Scientist: The target is prefoldin subunit alpha from Archaea, with this sequence: MSNEKDKEAEVSRYLSLLEMYKEQIESLVNQSQIIQAMIDEYNRTKLTLDKISNVEEKTEVLVSIGGGVFVNANIRDTKKVVYNIGADIMIEKTIEETVKSIDERINLLYENLQKVVETTQKLEEAAAQISEKVQEMVKK

The starting minibinder is: GDEIAEYLEKNYPDNKAAKEVVELYREIMDGEYSDEEKEAAKKMLKIMAEIASLTASLKAMLQ

A model of the two together, with the target as the first chain:
């Protein structure tokens, strides 16, 4: 079994593992925040699509170009939009079809968020076990 | 254990955290360390595989 130097080396390795766990927990919390922001953006997009579907053609709107500057524009087509389906491939879709596609993306994001939360819990449990082990080793 | 380390190296060669965990795992498994240390290293390796997969999935969603 370990002598005093081997025990000190073992504690040091456990502390290194604990630090790695803590770093990964921070990373996962950041990922959950990014996923939530993506979900929020998609929900806002759905609200805008609903508004577009309910206005008359050529309705005057203000389009932001950044820096607090807006241009006047008209919505030419209130029934179809151009949708990026990934890898900058653009297709024309009805608003209804686009909302369904957005809902599918939101569902995938929620599934990923659940996995992030579950993995974070695994790390927290593993970190607690390591911390308890270190406390027992140092106490003696 | 070794299967997961090889998986991480093959599939996530640019993931620095995964590389660090694999290095620590191998150091512990190759040495005369306690069974408890070896089990902790194996557990971290499994969890790291999950984290690497989640990180890659998020990057794909942002592209």

Colleague: All the structures and effects we discuss are predicted by a model, and none has been checked by experiment.

Scientist: What does E50D, in the binder's third helix, do?

Colleague: It is expected to hurt. Glu50 hydrogen-bonds to the target's Thr119 and lies against Lys122, forming a salt bridge with it. Aspartate keeps the salt bridge but loses the hydrogen bond and the packing, probably because it is one carbon shorter. The starting sequence remains the working design.

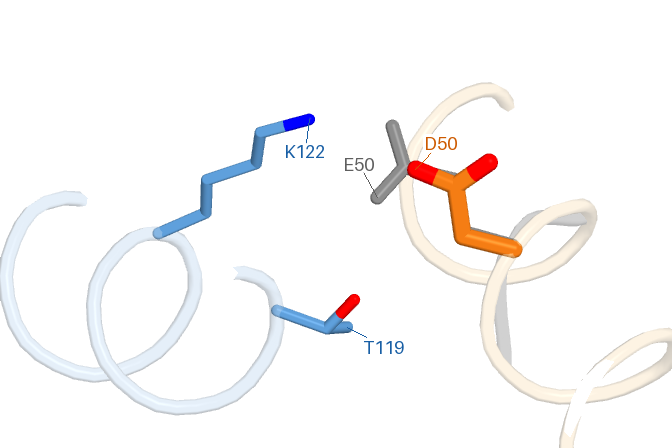
E50D beside target Thr119 and Lys122, with the old side chain in gray, the new one in orange and target residues in blue. These views use one predicted model apiece and draw its polar contacts as dashes; the text goes by what most predictions agree on, which may be fewer bonds.

Scientist: And E20Y, in the second helix?

Colleague: Predicted affinity is about the same, so it is not kept. The binder's Glu20 sits near the target's Glu23, a like charge. Tyrosine removes that pairing and rests on the target's Met20. Binder Val21 also gains contact with that methionine while Leu24 loses it, so the changes may roughly cancel.

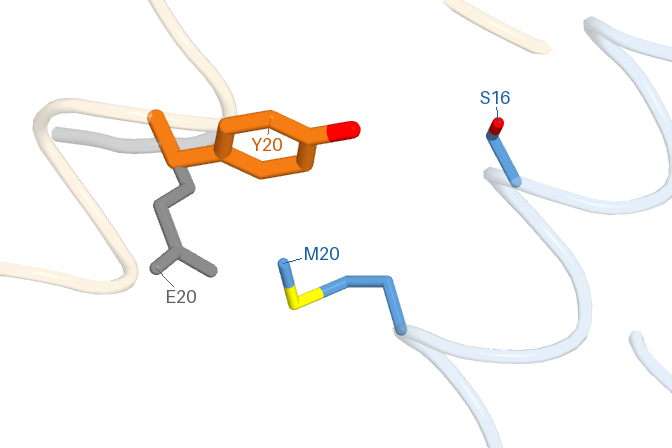
E20Y with target Ser16 and Met20.

Scientist: How about I51L, in the third helix?

Colleague: Predicted affinity decreases sharply, and we keep isoleucine. Ile51 nestles among the target's Gln24, Leu28 and Leu123. The leucine mutant cannot be placed reliably, so there are no new contacts to compare. The two residues are equally large but branch at different carbons, which suggests that this spot is sensitive to shape.

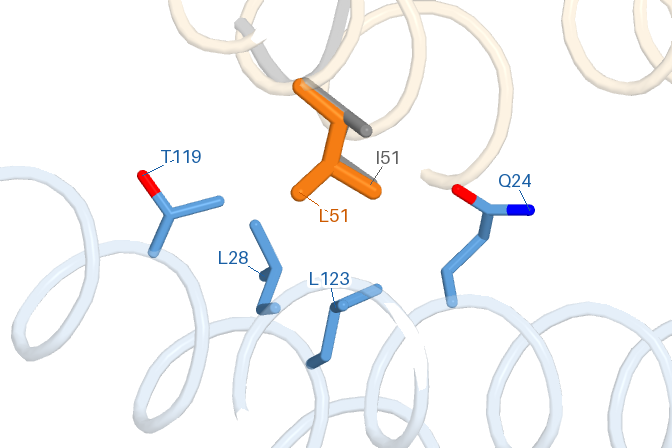
I51L laid onto the earlier design's pose, with target Gln24, Leu28, Thr119 and Leu123.

Scientist: What happens with A41D, in the same helix?

Colleague: That replacement is expected to hurt and is dropped. Ala41 has no stable contact with the target, and aspartate only grazes the target's Leu17. Meanwhile binder Leu24, Glu50 and Leu54 lose their packing against Leu17, Lys122 and Thr119, respectively. A charge beside a hydrophobic patch may unsettle the fit some distance away.

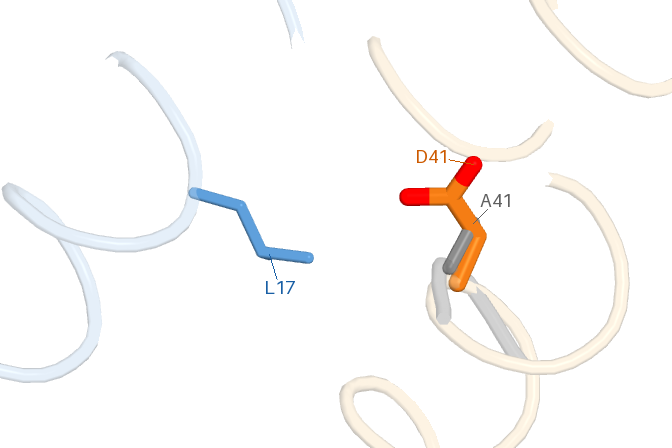
A41D near target Leu17.

Scientist: What about T55Q, further along?

Colleague: Predicted affinity hardly moves. Thr55 hydrogen-bonds to the target's Gln31, whereas the longer glutamine bonds to Ser27. Binder Val21 and Met44 gain contacts with target Met20 and Gln24, and the backbone of binder Ala40 bonds to Tyr21. However, binder Ile51 loses Leu123 and Leu54 loses Thr119. It looks like an even trade, and threonine stays.

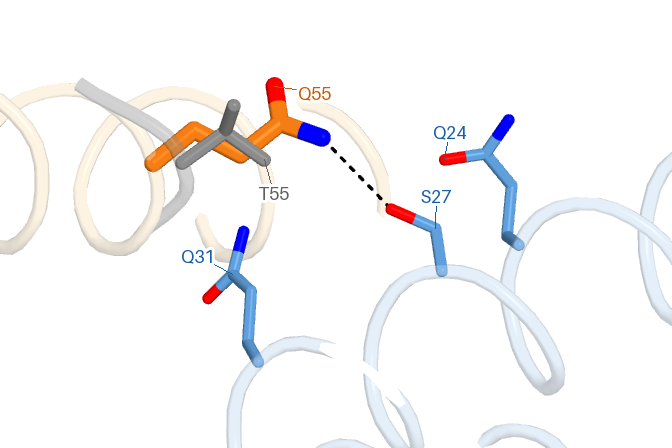
T55Q with target Gln24, Ser27 and Gln31.

Scientist: And M61N, near the binder's C-terminus?

Colleague: It leaves predicted affinity roughly unchanged. Met61 lies against the target's Leu109 and Asn112, but the mutant is modelled in a different pose, with Asn61 just brushing target Gln33 and Gln36. That tells us little about whether asparagine suits the original site. The working design is still the starting one.

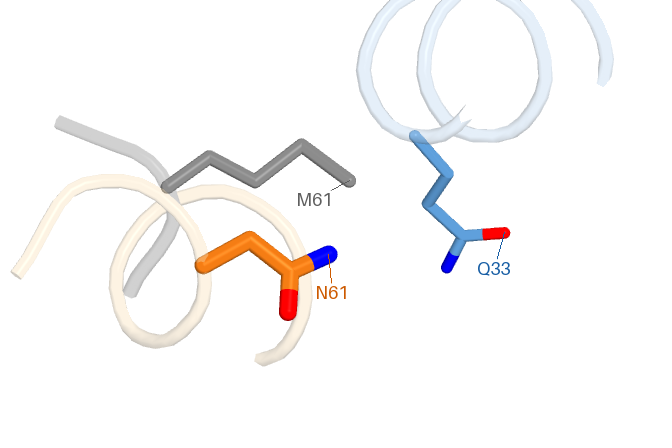
M61N near target Gln33, with the old binder laid onto the new pose.

Scientist: What does L62Q do, one position on?

Colleague: It is expected to help. Leu62 touches the target's Ile34 and Met38, while glutamine retains only Met38. The contacts don't explain the gain, though a polar side chain may be more comfortable at a helix end that is probably partly exposed. This mutant becomes the working design.

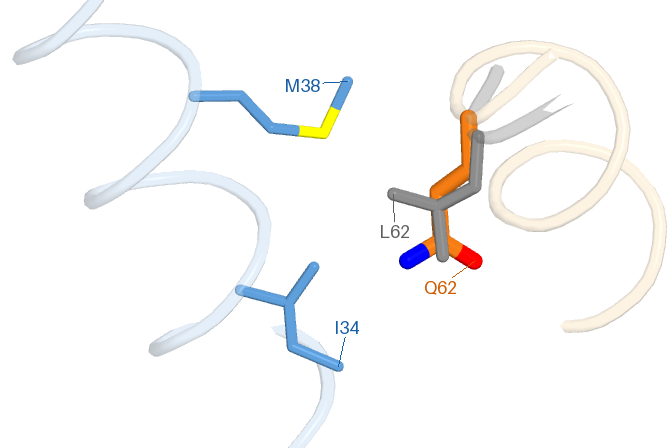
L62Q with target Ile34 and Met38.

Scientist: On that background, how does E50Y fare?

Colleague: Predicted affinity stays about level. The binder shifts to another pose, where Glu50's links to target Thr119 and Lys122 give way to Tyr50 lying against target Lys22 and Glu26 and hydrogen-bonding to the latter. This is an alternative arrangement with no apparent advantage, so glutamate stays.

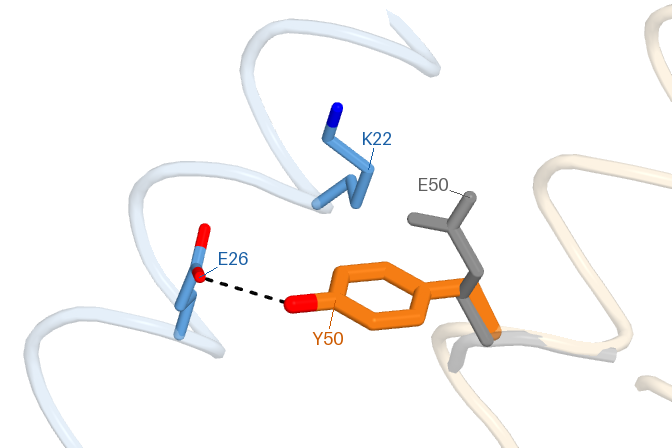
E50Y with target Lys22 and Glu26, the old binder laid onto the new pose.

Scientist: What about E20R, back in the second helix?

Colleague: Predicted affinity increases. Where glutamate faces a like charge, arginine forms a salt bridge with the target's Glu23, and it also leans on the target's Met20. Tyrosine reaches that methionine too without any gain, so the opposite charge is the likely source of the benefit. The working design now carries E20R+L62Q.

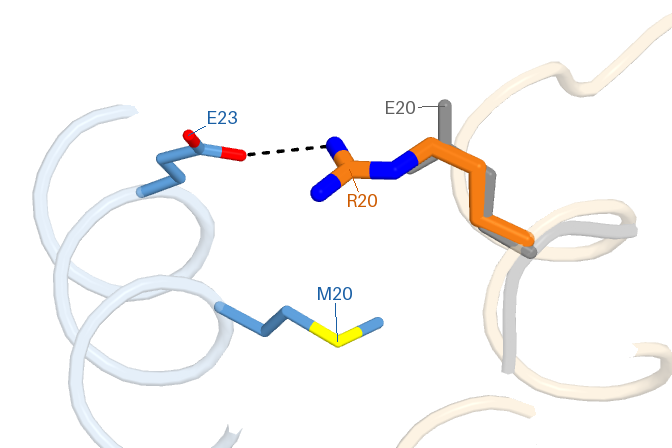
E20R with target Met20 and Glu23.

Scientist: And Q62F?

Colleague: It is expected to hurt badly, so glutamine stays. Gln62 rests against the target's Met38, but with phenylalanine the model finds no convincing binding arrangement. Glutamine is favored over both hydrophobic residues here, which may reflect a preference for polarity, and the rigid ring may also be hard to accommodate.

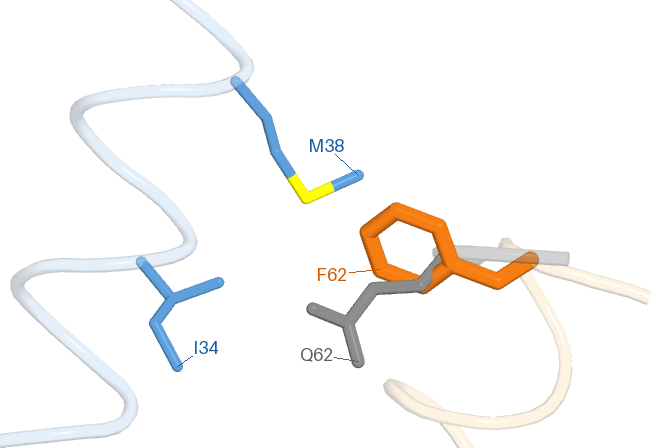
Q62F laid onto the earlier design's pose, with target Ile34 and Met38.

Scientist: What is the effect of L54F, in the third helix?

Colleague: There is a large decrease in predicted affinity, and the mutant is set aside. Leu54 fits against the target's Lys115, Val116 and Thr119. With phenylalanine, the binder's position becomes too uncertain to read contacts from. Plausibly the ring is too bulky for the space that leucine fills.

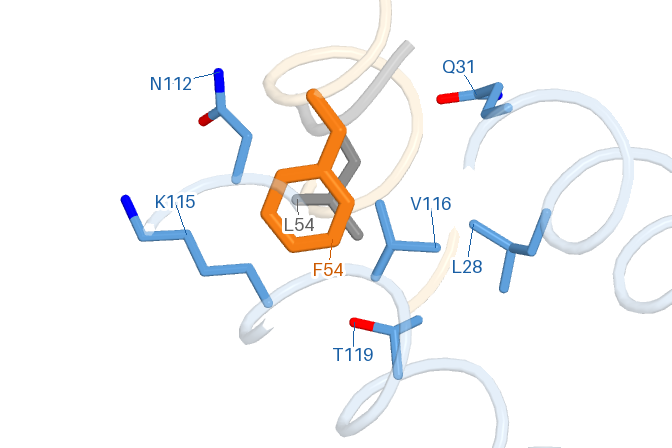
L54F among target Leu28, Gln31, Asn112, Lys115, Val116 and Thr119.

Scientist: And L54I at the same position?

Colleague: This is expected to hurt too, though less severely. Isoleucine keeps leucine's partners and adds the target's Leu28, but binder Ile51 loses its own contact with Leu28. Branching closer to the backbone may disturb how these neighbors share the surface. We carry on with Leu54.

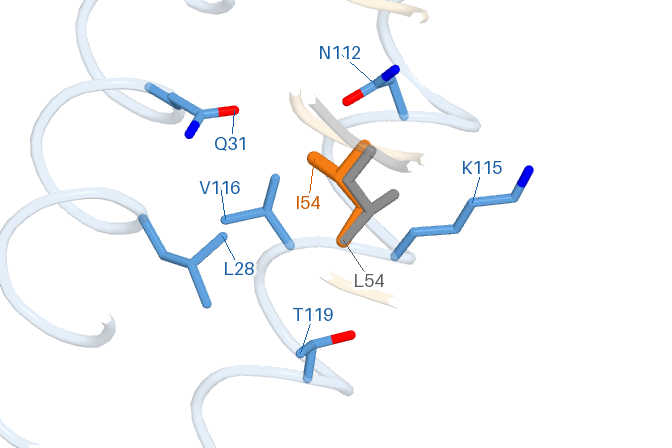
L54I among target Leu28, Gln31, Asn112, Lys115, Val116 and Thr119.

Scientist: How about L58Q, one helical turn along?

Colleague: Predicted affinity decreases steeply, so leucine stays. Leu58 sits against the target's Gln31 and Ile34, and glutamine holds only Ile34. Binder Gln62 picks up Ile34 as well, while Val21 loses the target's Met20. Position 58 is probably more enclosed than 62, so an amide would give up water there without gaining a hydrogen-bond partner.

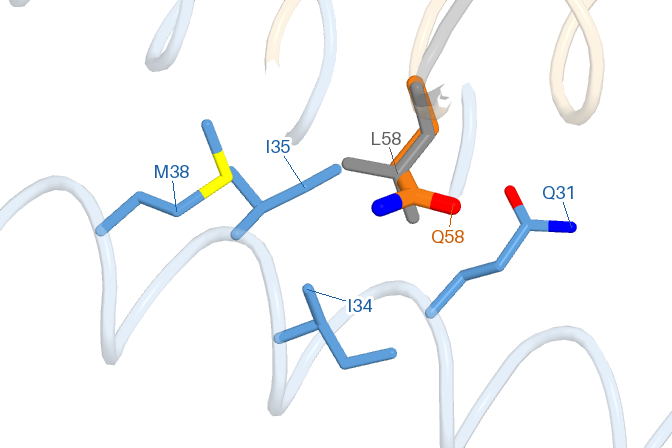
L58Q with target Gln31, Ile34, Ile35 and Met38.

Scientist: What does R20L do?

Colleague: It is expected to hurt a great deal and is not adopted. Leucine cannot reproduce arginine's salt bridge to the target's Glu23, and no dependable model of the complex emerges to show whether it reaches target Met20. Losing the charge may not be the whole explanation, since glutamate and tyrosine are both tolerated in earlier designs.

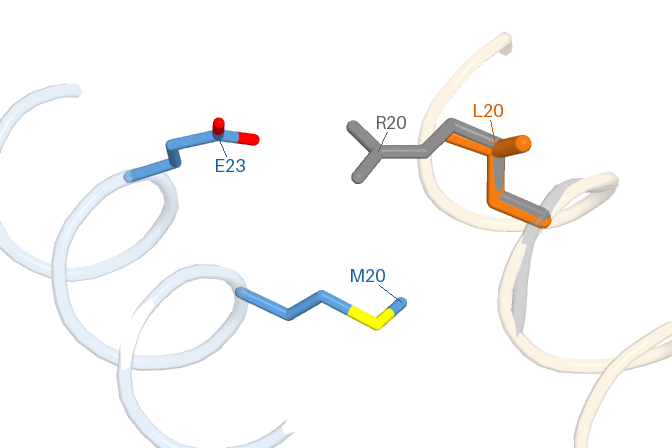
R20L laid onto the earlier design's pose, with target Met20 and Glu23.

Scientist: And A17E, in the same helix?

Colleague: Predicted affinity decreases. Ala17 only skims the target's Gln24. Glutamate lies against that residue and hydrogen-bonds to it, but also brings a negative charge close to the target's Glu23. The repulsion presumably outweighs the new bond, and the working design keeps alanine.

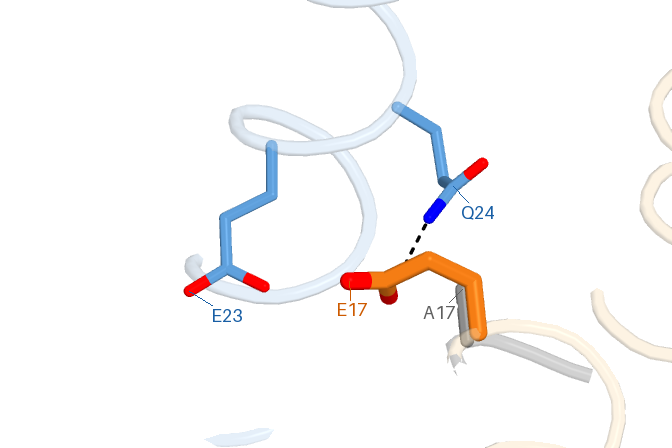
A17E with target Glu23 and Gln24.

Scientist: What about M44F, in the third helix?

Colleague: That one is expected to help. Met44 contacts the target's Leu17, Met20 and Tyr21. Phenylalanine keeps them all and extends to Gln24 and Leu123, while binder Met48 also comes to touch Gln24. This largely hydrophobic patch seems to have room that a broad ring fills better. M44F joins the working design.

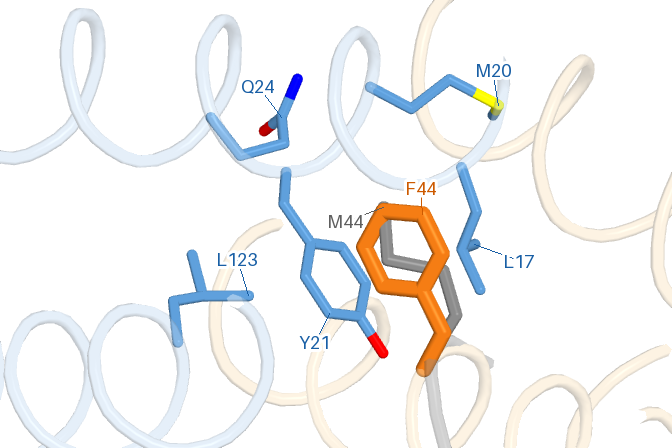
M44F with target Leu17, Met20, Tyr21, Gln24 and Leu123.

Scientist: And M61T?

Colleague: Predicted affinity decreases greatly, so methionine stays. Met61 now spans the target's Leu108, Leu109 and Asn112, whereas threonine offers only a hydrogen bond to Asn112. Binder Ile51 gains Thr119 and Leu58 gains Asn112, but Glu50 and Leu54 both lose Thr119, and Leu58 loses Ile34. In this pose, a short polar residue apparently cannot replace methionine's hydrophobic reach. Asparagine's neutral result comes with a different pose.

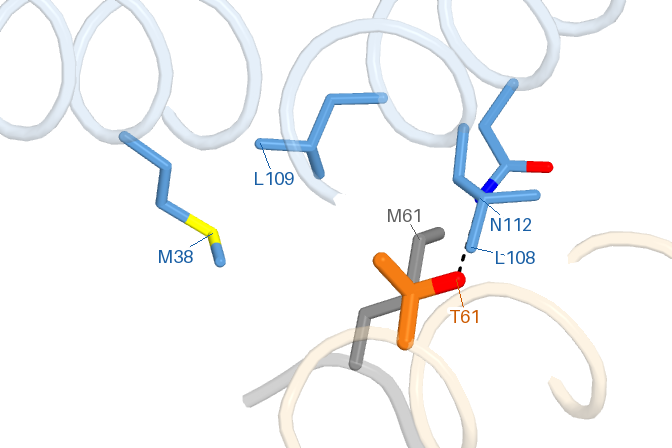
M61T with target Met38, Leu108, Leu109 and Asn112.

Scientist: Which design is best overall?

Colleague: The one with E20R+M44F+L62Q. Its predicted affinity is much higher than at the start, and its interface is modelled with confidence.

Its sequence is: GDEIAEYLEKNYPDNKAAKRVVELYREIMDGEYSDEEKEAAKKFLKIMAEIASLTASLKAMQQ

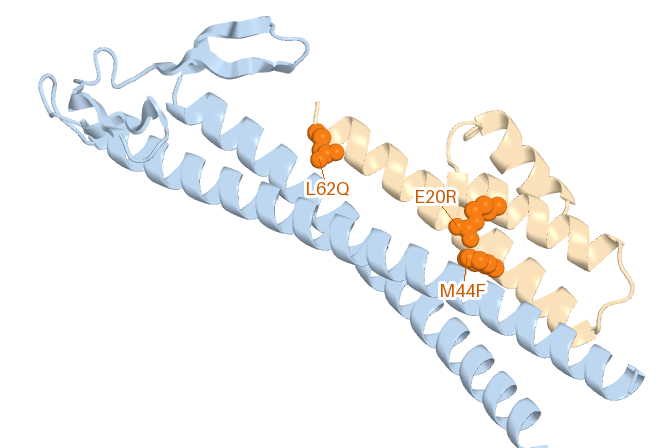
The final complex, with the target in pale blue, the binder in pale orange and the side chains that differ from the start as orange spheres.

Scientist: So what does this target want from a binder?

Colleague: The predictions favor a well-fitted hydrophobic stripe along the binder's third helix. That means aromatic Phe44 against the target's Leu17, Met20 and Tyr21, then Ile51 against Leu28 and Leu123, Leu54 against Val116 and Thr119, Leu58 against Ile34 and Ile35, and long, flexible Met61 against Leu108 and Leu109.

Around that stripe they favor polar partners: binder Arg20 opposite the target's Glu23, Glu50 long enough to reach both Thr119 and Lys122, a hydrogen-bonding residue at 55, and glutamine at 62. Binder Glu36 and Glu37 also form salt bridges with target Lys133 and Arg13, though no mutant probes them.

They disfavor acidic residues at binder positions 17 and 41, leucine at 20, phenylalanine at 54 or 62, glutamine at 58 and threonine at 61. Even exchanging leucine and isoleucine at 51 or 54 lowers predicted affinity, so side-chain shape appears to matter as well as hydrophobicity.